User: The target is the toxin RelE: MSDAPTDSPAPYRVEVASPARRDLQRLPSRIVHAVIEFISGPLAGNPHRLSKPLRNDLAGLHSARRGDYRVLLRIDDPNHTIVVVRIDHRAHAYRT
The starting nanobody, numbered sequentially along its chain: QVQLQESGGGLVQAGGSLRLSCTVSGRISENAAMGWFRQAAGKGREFVAAMAWGIDYTYHTDSVKGRFTISKDSAKNTMYLQMNSLKPEDTAVYYCAHNENLIRILREEGFKNWGQGTQVTVSS

Here is the predicted structure of the unmutated complex.
Amino acid sequence: MSDAPTDSPAPYRVEVASPARRDLQRLPSRIVHAVIEFISGPLAGNPHRLSKPLRNDLAGLHSARRGDYRVLLRIDDPNHTIVVVRIDHRAHAYRT
Amino acid sequence: QVQLQESGGGLVQAGGSLRLSCTVSGRISENAAMGWFRQAAGKGREFVAAMAWGIDYTYHTDSVKGRFTISKDSAKNTMYLQMNSLKPEDTAVYYCAHNENLIRILREEGFKNWGQGTQVTVSS
């Protein structure tokens, strides 16, 4: 298996904190799939462009919105890592 | 870290079934994923199916969806691939693989530990 970076910077490593893993457990499978594709692809590729820093009590976190869900993360630039801390789904009406 | 051993491969007629097993030594983290890949003679390795270990999420590639089912038995630290309605084009060496980061479950490069492979041959 070979990773050959292109002209883009290397994608960030992704860690998923326990609260976010529990959030994933509660989501419908199609939403989990979409979230995984977004986080591991575009968001990991450019977290600063695809997220917004939060303020006040949430300073130090970023929010990335995609459709009906929102990913809360920390961006750890020195370690080239994002840490996903929460995943919220606006229309969480389905059970899986 | 983890060590993987596949079993259950063999020769089967088209239309038949096999169940592959992947026994894992060592602890599988709730943040991990496991997957099945295959490589036919003279071809590149291709993704078949994967499952997250700590959440209820599985993925199957389109060519096997409806015919193959990934599953696990956590008590036995074992992952399975039930293969039904086998076709000659399913002939390949099948590998199980471990990915320590479930969020990268859809990316082959996330799977860093691999088994030795088990041959599946589907005759016409």
């Amino acid at each position: 298996m070979s990773d050959a970076p292109t002209d883009s910077p290397a994608p960030y490593r992704v860690e998923v904190a326990s609260p976010a893993r529990r959030d994933l457990q509660r989501l419908p499978s199609r939403i989990v799939h979409a979230v995984i594709e977004f986080i591991s692809g575009p968001l990991a590729g450019n977290p600063h462009r695809l997220s917004k820093p939060l303020r006040n009590d949430l300073a130090g976190l970023h929010s990335a919105r995609r459709g009906d869900y929102r990913v809360l993360l920390r961006i750890d630039d020195p370690n080239h890592t994002i840490v996903v801390v929460r995943i919220d789904h606006r229309a969480h009406a389905y059970r899986t | 870290q983890v060590q993987l051993q596949e079993s259950g491969g063999g020769l089967v007629q088209a239309g038949g079934s096999l169940r592959l097993s992947c026994t894992v030594s060592g602890r599988i983290s709730e943040n991990a994923a496991m997957g099945w890949f295959r490589q036919a003679a003279g071809k590149g390795r291709e993704f078949v199916a994967a499952m997250a270990w700590g959440i209820d999420y599985t993925y199957h590639t389109d060519s096997v969806k409806g015919r193959f089912t990934i599953s696990k038995d956590s008590a036995k630290n074992t992952m399975y691939l039930q293969m039904n309605s086998l076709k000659p084009e399913d002939t390949a060496v099948y590998y199980c693989a471990h990915n320590e980061n479930l969020i990268r479950i859809l990316r082959e490069e996330g799977f860093k530990n691999w088994g030795q492979g088990t041959q599946v041959t589907v005759s016409s």

Expert: All the structures and binding effects discussed here come from computation, and none has been measured in a laboratory.

User: With the starting nanobody as the template, what does L106T do?

Expert: It gives a much poorer predicted binder. Leu106, in CDR3, lies against His33, Ile36 and Glu37 on a target helix, and with threonine there the nanobody cannot be placed reliably. The shorter, more polar side chain probably covers that surface less well.

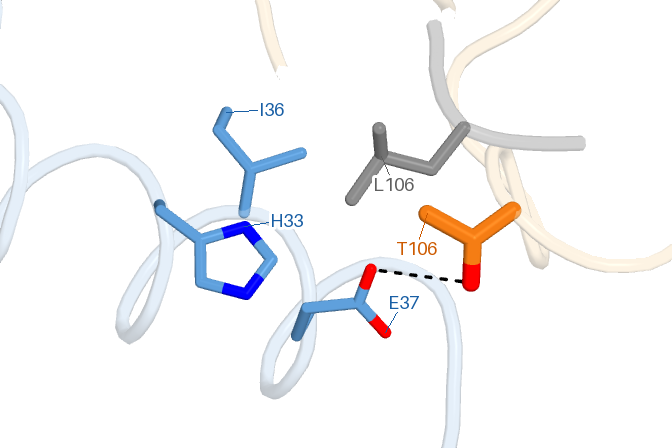
L106T beside the target's His33, Ile36 and Glu37, with the old side chain in gray, the new one in orange and target residues in blue. Here and below, any dashes link polar atoms that lie close in one sampled model; the discussion ignores those that don't recur across predictions.

User: What about G54I and Y57G together, in CDR2?

Expert: The pair is predicted to destabilize the complex severely, leaving no dependable binding position. In the template, Gly54 only grazes the target's Arg21 and Gln25, while Tyr57 rests on its Val32, His33 and Ile36 and hydrogen-bonds to His33. Isoleucine may crowd the first site and glycine strips the side chain from the second, but their effects cannot be separated.

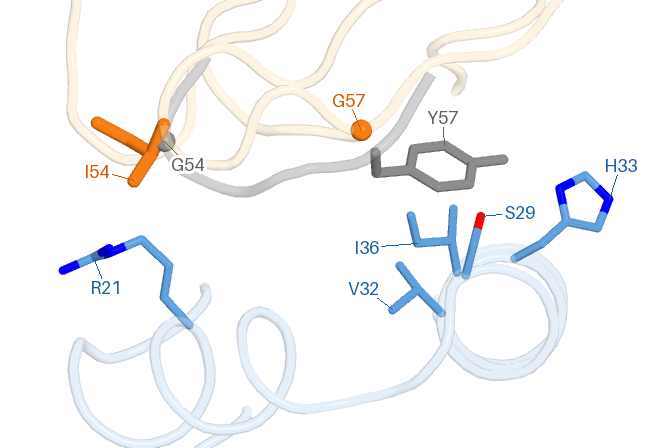
G54I and Y57G laid onto the template's pose, near the target's Arg21, Ser29, Val32, His33 and Ile36.

User: How does F111Y fare?

Expert: This variant is a far poorer predicted binder, with no trustworthy placement on RelE. Phe111, in CDR3, has no consistent contact with the target, so contacts do not explain the result. The added hydroxyl might disturb how the loop sits against the nanobody.

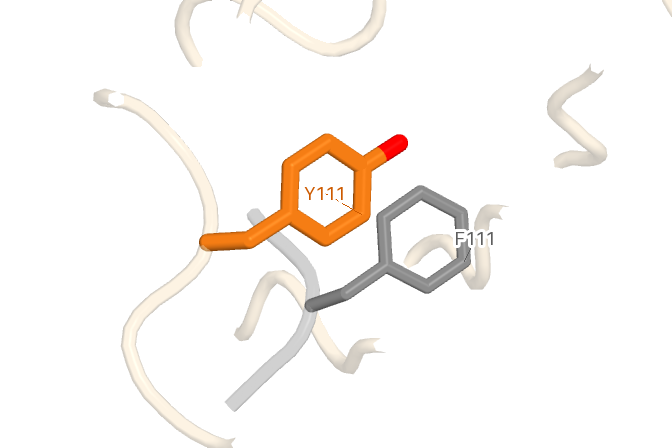
F111Y, with no target residue close enough to be drawn.

User: And F111L, at the same position?

Expert: Leucine is also predicted to destabilize the complex greatly, and the binding position is again uncertain. Since both a more polar ring and a smaller aliphatic group do badly, Phe111 may support the shape of CDR3 through a close fit within the nanobody.

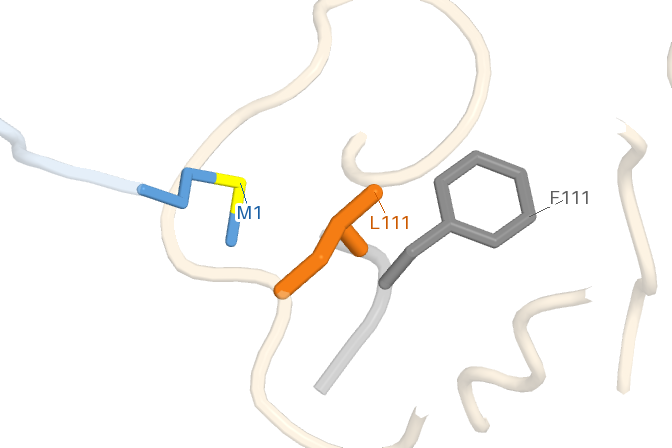
F111L laid onto the template's pose, with the target's Met1.

User: What happens with Y57T plus N101M?

Expert: The result is a much poorer predicted binder that settles into no reliable arrangement. Threonine removes the ring that Tyr57 sets against the target's Val32, His33 and Ile36. In CDR3, methionine cannot reproduce the hydrogen bond from Asn101 to the target's Val14 backbone. Either loss could be responsible.

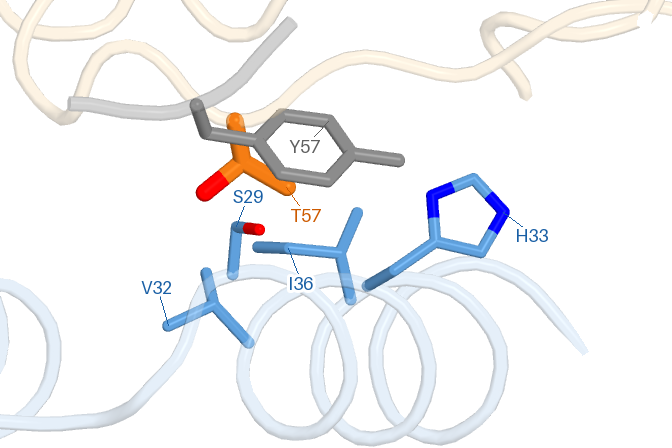
Y57T with the target's Ser29, Val32, His33 and Ile36.

User: What is the effect of D56F?

Expert: It is predicted to destabilize the complex strongly. The backbone of Asp56, in CDR2, hydrogen-bonds to the target's Gln25, whereas Phe56 merely brushes its Val32. The nanobody shifts: Ile55 leaves Gln25, and Asn101 and Ile103 leave the target's Val14. New contacts, including those from the binder's Asn31 to Glu15 and Val16, apparently do not compensate.

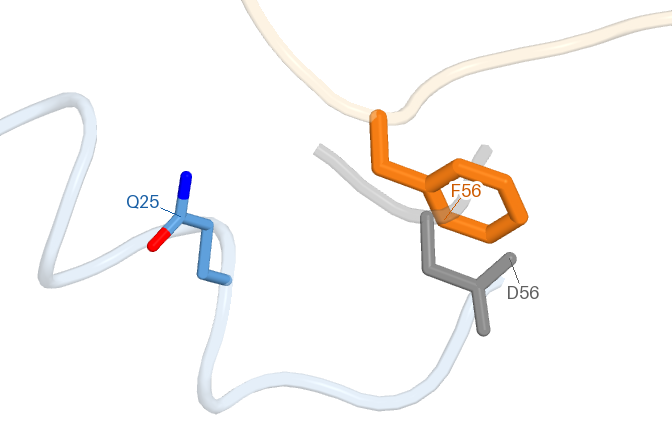
D56F beside the target's Gln25.

User: How about R107S?

Expert: That makes a poorer predicted binder. Arg107, in CDR3, leans on the target's Ser40, and serine seems too short to keep the contact. The nanobody moves, gaining some contacts along the target's strand but losing others, including Asn101's hydrogen bond to Val14. Ile55 also parts from the target's Gln25.

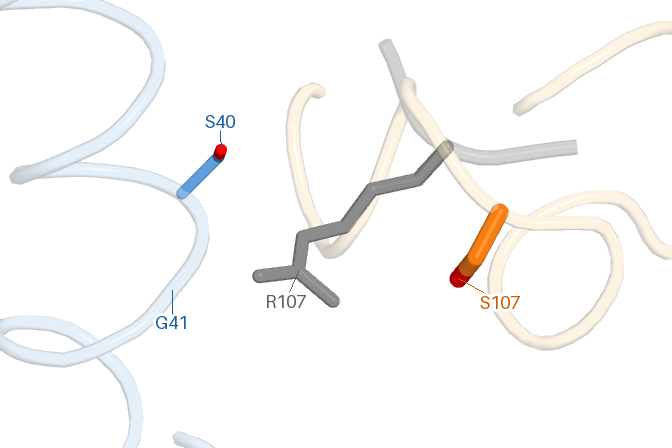
R107S near the target's Ser40 and Gly41.

User: What do G54A and Y57R do together?

Expert: They are predicted to destabilize the complex by a wide margin, and no credible binding position emerges. Alanine adds a methyl close to the target's Arg21 and Gln25, while arginine brings a flexible, charged group to its largely nonpolar patch of Val32, His33 and Ile36. Neither change is isolated, so the cause stays open.

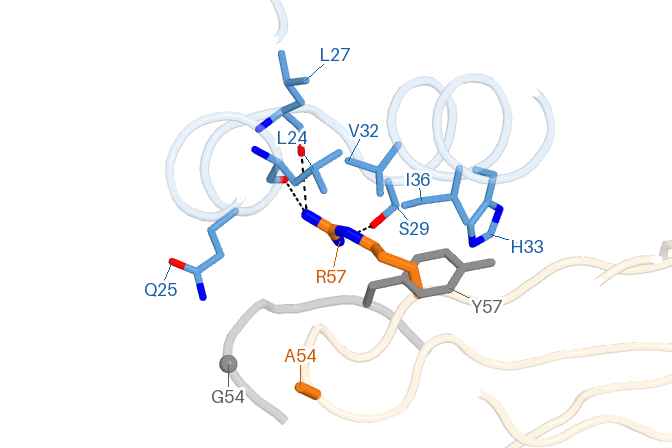
G54A and Y57R among the target's Leu24, Gln25, Leu27, Ser29, Val32, His33 and Ile36.

User: What does L106E give?

Expert: A far poorer predicted binder, which cannot be positioned with confidence. Glutamate would put a negative charge where leucine meets the target's His33, Ile36 and Glu37. Repulsion from Glu37 and the cost of burying a charge beside Ile36 are plausible reasons.

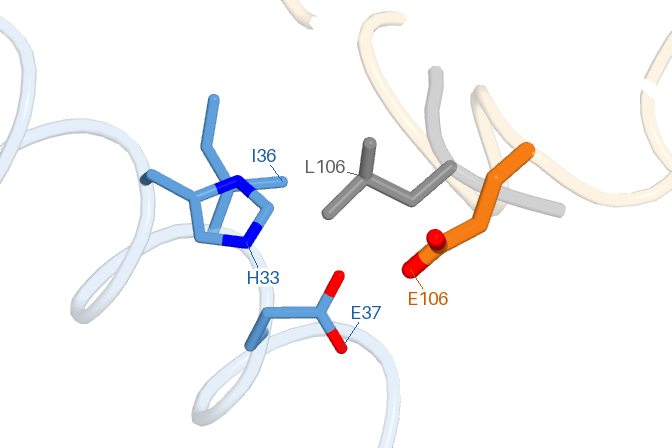
L106E facing the target's His33, Ile36 and Glu37.

User: And R107K with E108R?

Expert: This variant is a better predicted binder and becomes the template. Lys107 keeps arginine's contact with the target's Ser40, and neither glutamate nor arginine at CDR3 position 108 touches the target consistently in this comparison. The pair makes the loop more positive, but the contacts do not explain the gain or show which change supplies it.

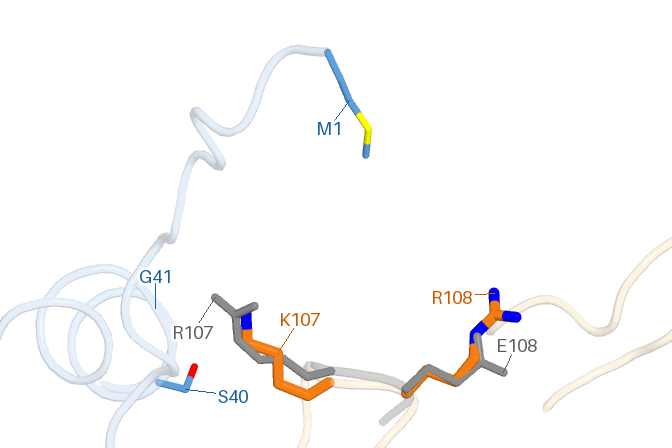
R107K and E108R with the target's Met1, Ser40 and Gly41.

User: On that template, what does D56N do?

Expert: Predicted binding is essentially unchanged, so the template keeps aspartate. Asp56 has no persistent target contact in this background, while Asn56 hydrogen-bonds through its backbone to the target's Gln25. The charge here seems dispensable, and the similar size may explain why asparagine is tolerated where phenylalanine is not.

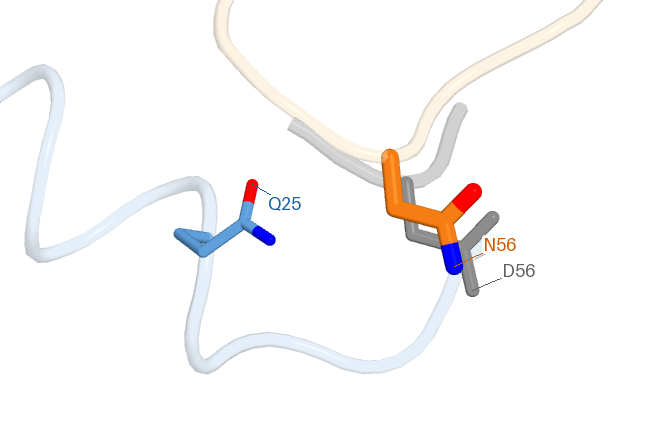
D56N next to the target's Gln25.

User: What comes of L102F?

Expert: It is predicted to stabilize the complex, and it joins the template. Leu102, in CDR3, touches the target's Arg21, while phenylalanine also reaches Val16 and Leu24. The binder's Ile55 gains contact with Arg21 too. The broader ring probably fills a hydrophobic space between the target's strand and helix more completely.

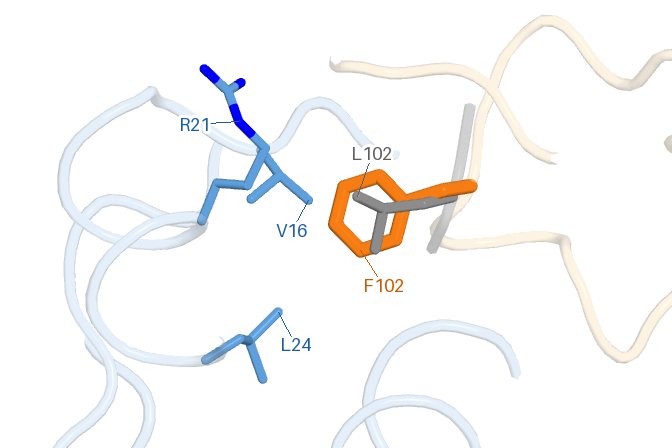
L102F among the target's Val16, Arg21 and Leu24.

User: What about L106E combined with R108Y?

Expert: Together they make a much poorer predicted binder. Glu106 gives up leucine's contacts with the target's His33, Ile36 and Glu37, and Tyr108 lacks the contact that Arg108 makes with its Met1 in this template. The nanobody shifts, and although Phe102 reaches the target's Ile36, Ile105 leaves it, Lys107 leaves Ser40 and Tyr57 loses its hydrogen bond to His33. L106E alone is damaging in the starting design, making it the likelier cause.

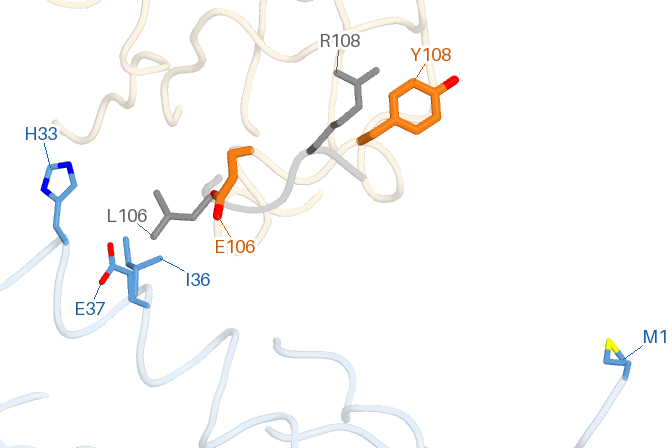
L106E and R108Y with the target's Met1, His33, Ile36 and Glu37.

User: How does R104Y turn out?

Expert: The variant is a better predicted binder, and it is the new template. Arg104, in CDR3, only skims the target's Asp3. Tyrosine instead lies against the target's Val14 and hydrogen-bonds to its backbone, while the binder's Phe102 gains contact with Ile36. This exposed stretch of strand appears to suit a residue offering both nonpolar surface and a hydrogen bond.

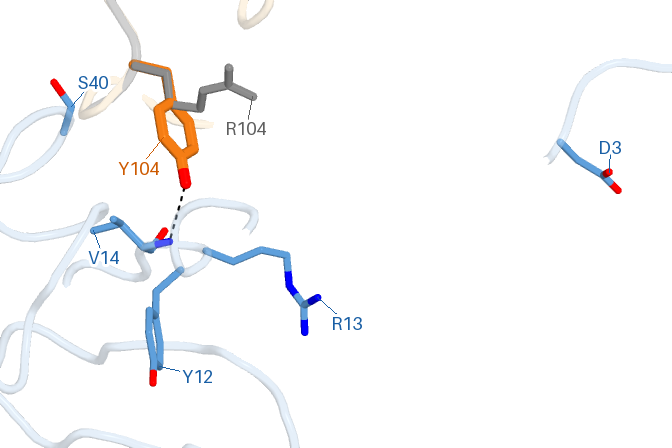
R104Y near the target's Asp3, Tyr12, Arg13, Val14 and Ser40.

User: What does Y57T do by itself here?

Expert: It leaves predicted binding about level, and the template retains tyrosine. Thr57 still touches the target's Val32 and hydrogen-bonds to His33, but no longer reaches Ile36. The backbone of the binder's Thr58 adds a bond to His33, while Leu106 loses contact with His33 and Ile36. This casts suspicion on N101M in the earlier pairing, although the template has changed since then.

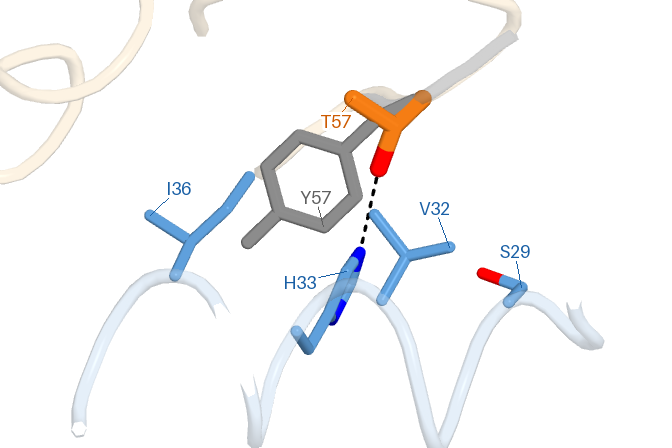
Y57T alongside the target's Ser29, Val32, His33 and Ile36.

User: And L106H?

Expert: Predicted stability is much the same, so leucine stays. Histidine preserves the contacts with the target's His33, Ile36 and Glu37 and adds hydrogen bonds to His33 and Glu37. The binder's Phe37, Phe47 and Arg108 also pick up the target's Met1. Given the threonine and glutamate results, the site seems to accept polarity if the side chain is large enough and not negatively charged.

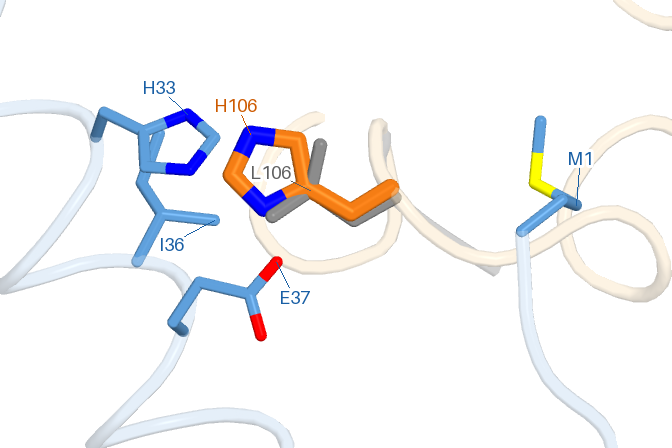
L106H with the target's Met1, His33, Ile36 and Glu37.

User: What is the outcome for I105E?

Expert: It is predicted to destabilize the complex substantially. Ile105, in CDR3, sits against the target's Ile36, and glutamate makes no lasting contact. The losses spread: Ile103 separates from the target's Ile39, Leu106 from His33, and Tyr57 loses its bond to His33. A charge probably fits poorly within this hydrophobic cluster.

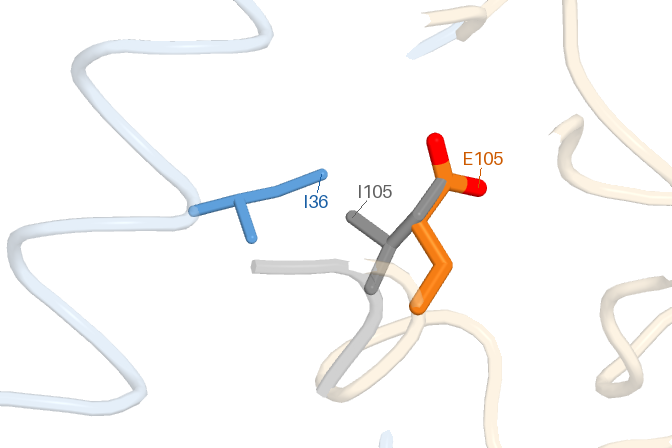
I105E beside the target's Ile36.

User: What does N31H do in CDR1?

Expert: It makes little difference to predicted binding and is not carried forward. Asn31 has only glancing contact with the target's Val16 and Arg21, whereas histidine rests against Arg21. The binder's Glu30 and the Gly54 backbone also gain contacts with that arginine. Added contacts evidently need not improve the prediction.

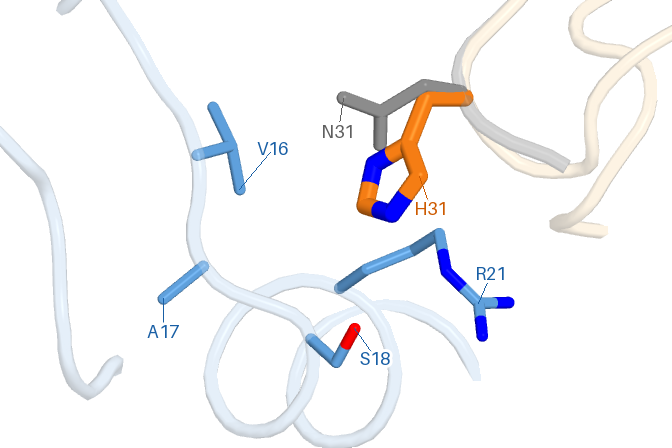
N31H near the target's Val16, Ala17, Ser18 and Arg21.

User: How do I55D and I105V fare together?

Expert: They yield a far poorer predicted binder, so neither is kept. Ile55, in CDR2, covers the target's Arg21, Leu24 and Gln25. Aspartate forms a salt bridge with Arg21 and still meets Gln25, but loses Leu24. Val105 stays on the target's Ile36, though Phe102 leaves it. Lost hydrophobic coverage may outweigh the salt bridge, but neither change can be blamed alone.

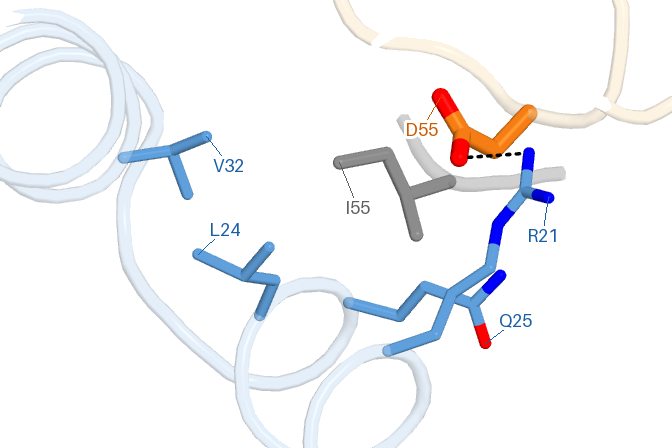
I55D with the target's Arg21, Leu24, Gln25 and Val32.

User: Which design is best overall, and what does this target want from a binder?

Expert: The best carries L102F, R104Y, R107K and E108R. It is a far better predicted binder than the starting nanobody, with a confidently modelled interface.

Its sequence is: QVQLQESGGGLVQAGGSLRLSCTVSGRISENAAMGWFRQAAGKGREFVAAMAWGIDYTYHTDSVKGRFTISKDSAKNTMYLQMNSLKPEDTAVYYCAHNENFIYILKREGFKNWGQGTQVTVSS

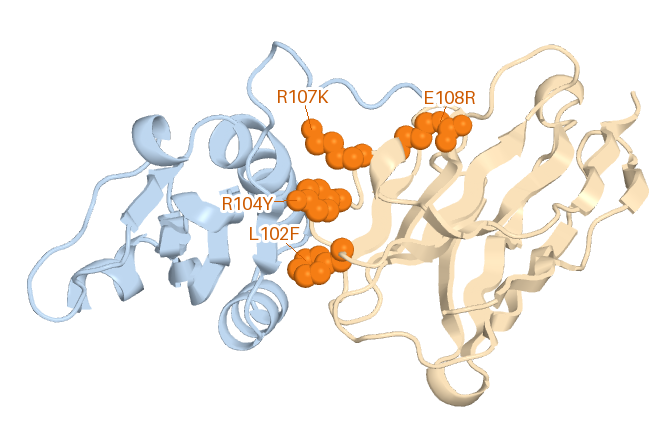
The whole final complex, with RelE in pale blue, the nanobody in pale orange and the side chains that differ from the start as orange spheres.

The predictions favor a largely hydrophobic CDR3 spanning the target's strand and helices. Phe102 reaches the target's Val16, Arg21, Leu24 and Ile36, Ile103 covers Val14, Val16, Ile36 and Ile39, and Ile105 adds nonpolar contact with Ile36. Asn101 and Tyr104 hydrogen-bond to the target's Val14 backbone. Binder position 106 suits leucine or histidine against His33, Ile36 and Glu37, and position 107 suits a long side chain, such as lysine, that reaches Ser40.

In CDR2, the favored design keeps hydrophobic Ile55 on the target's Leu24, with Gly54 and a small polar residue at 56 on either side. Position 57 can be tyrosine or, in the improved template, threonine, both of which touch the target's Val32 and hydrogen-bond to His33. Nearby, the binder's Tyr59 also meets His33, and Glu30 in CDR1 forms a salt bridge with the target's Arg21.

The predictions argue against glutamate at binder positions 105 and 106, short side chains at 106 and 107, and a bulky ring at 56. They also favor keeping Phe111, even though it has no steady contact with RelE. Replacing Gly54, Ile55 or Asn101 looks risky, although that evidence comes only from paired changes.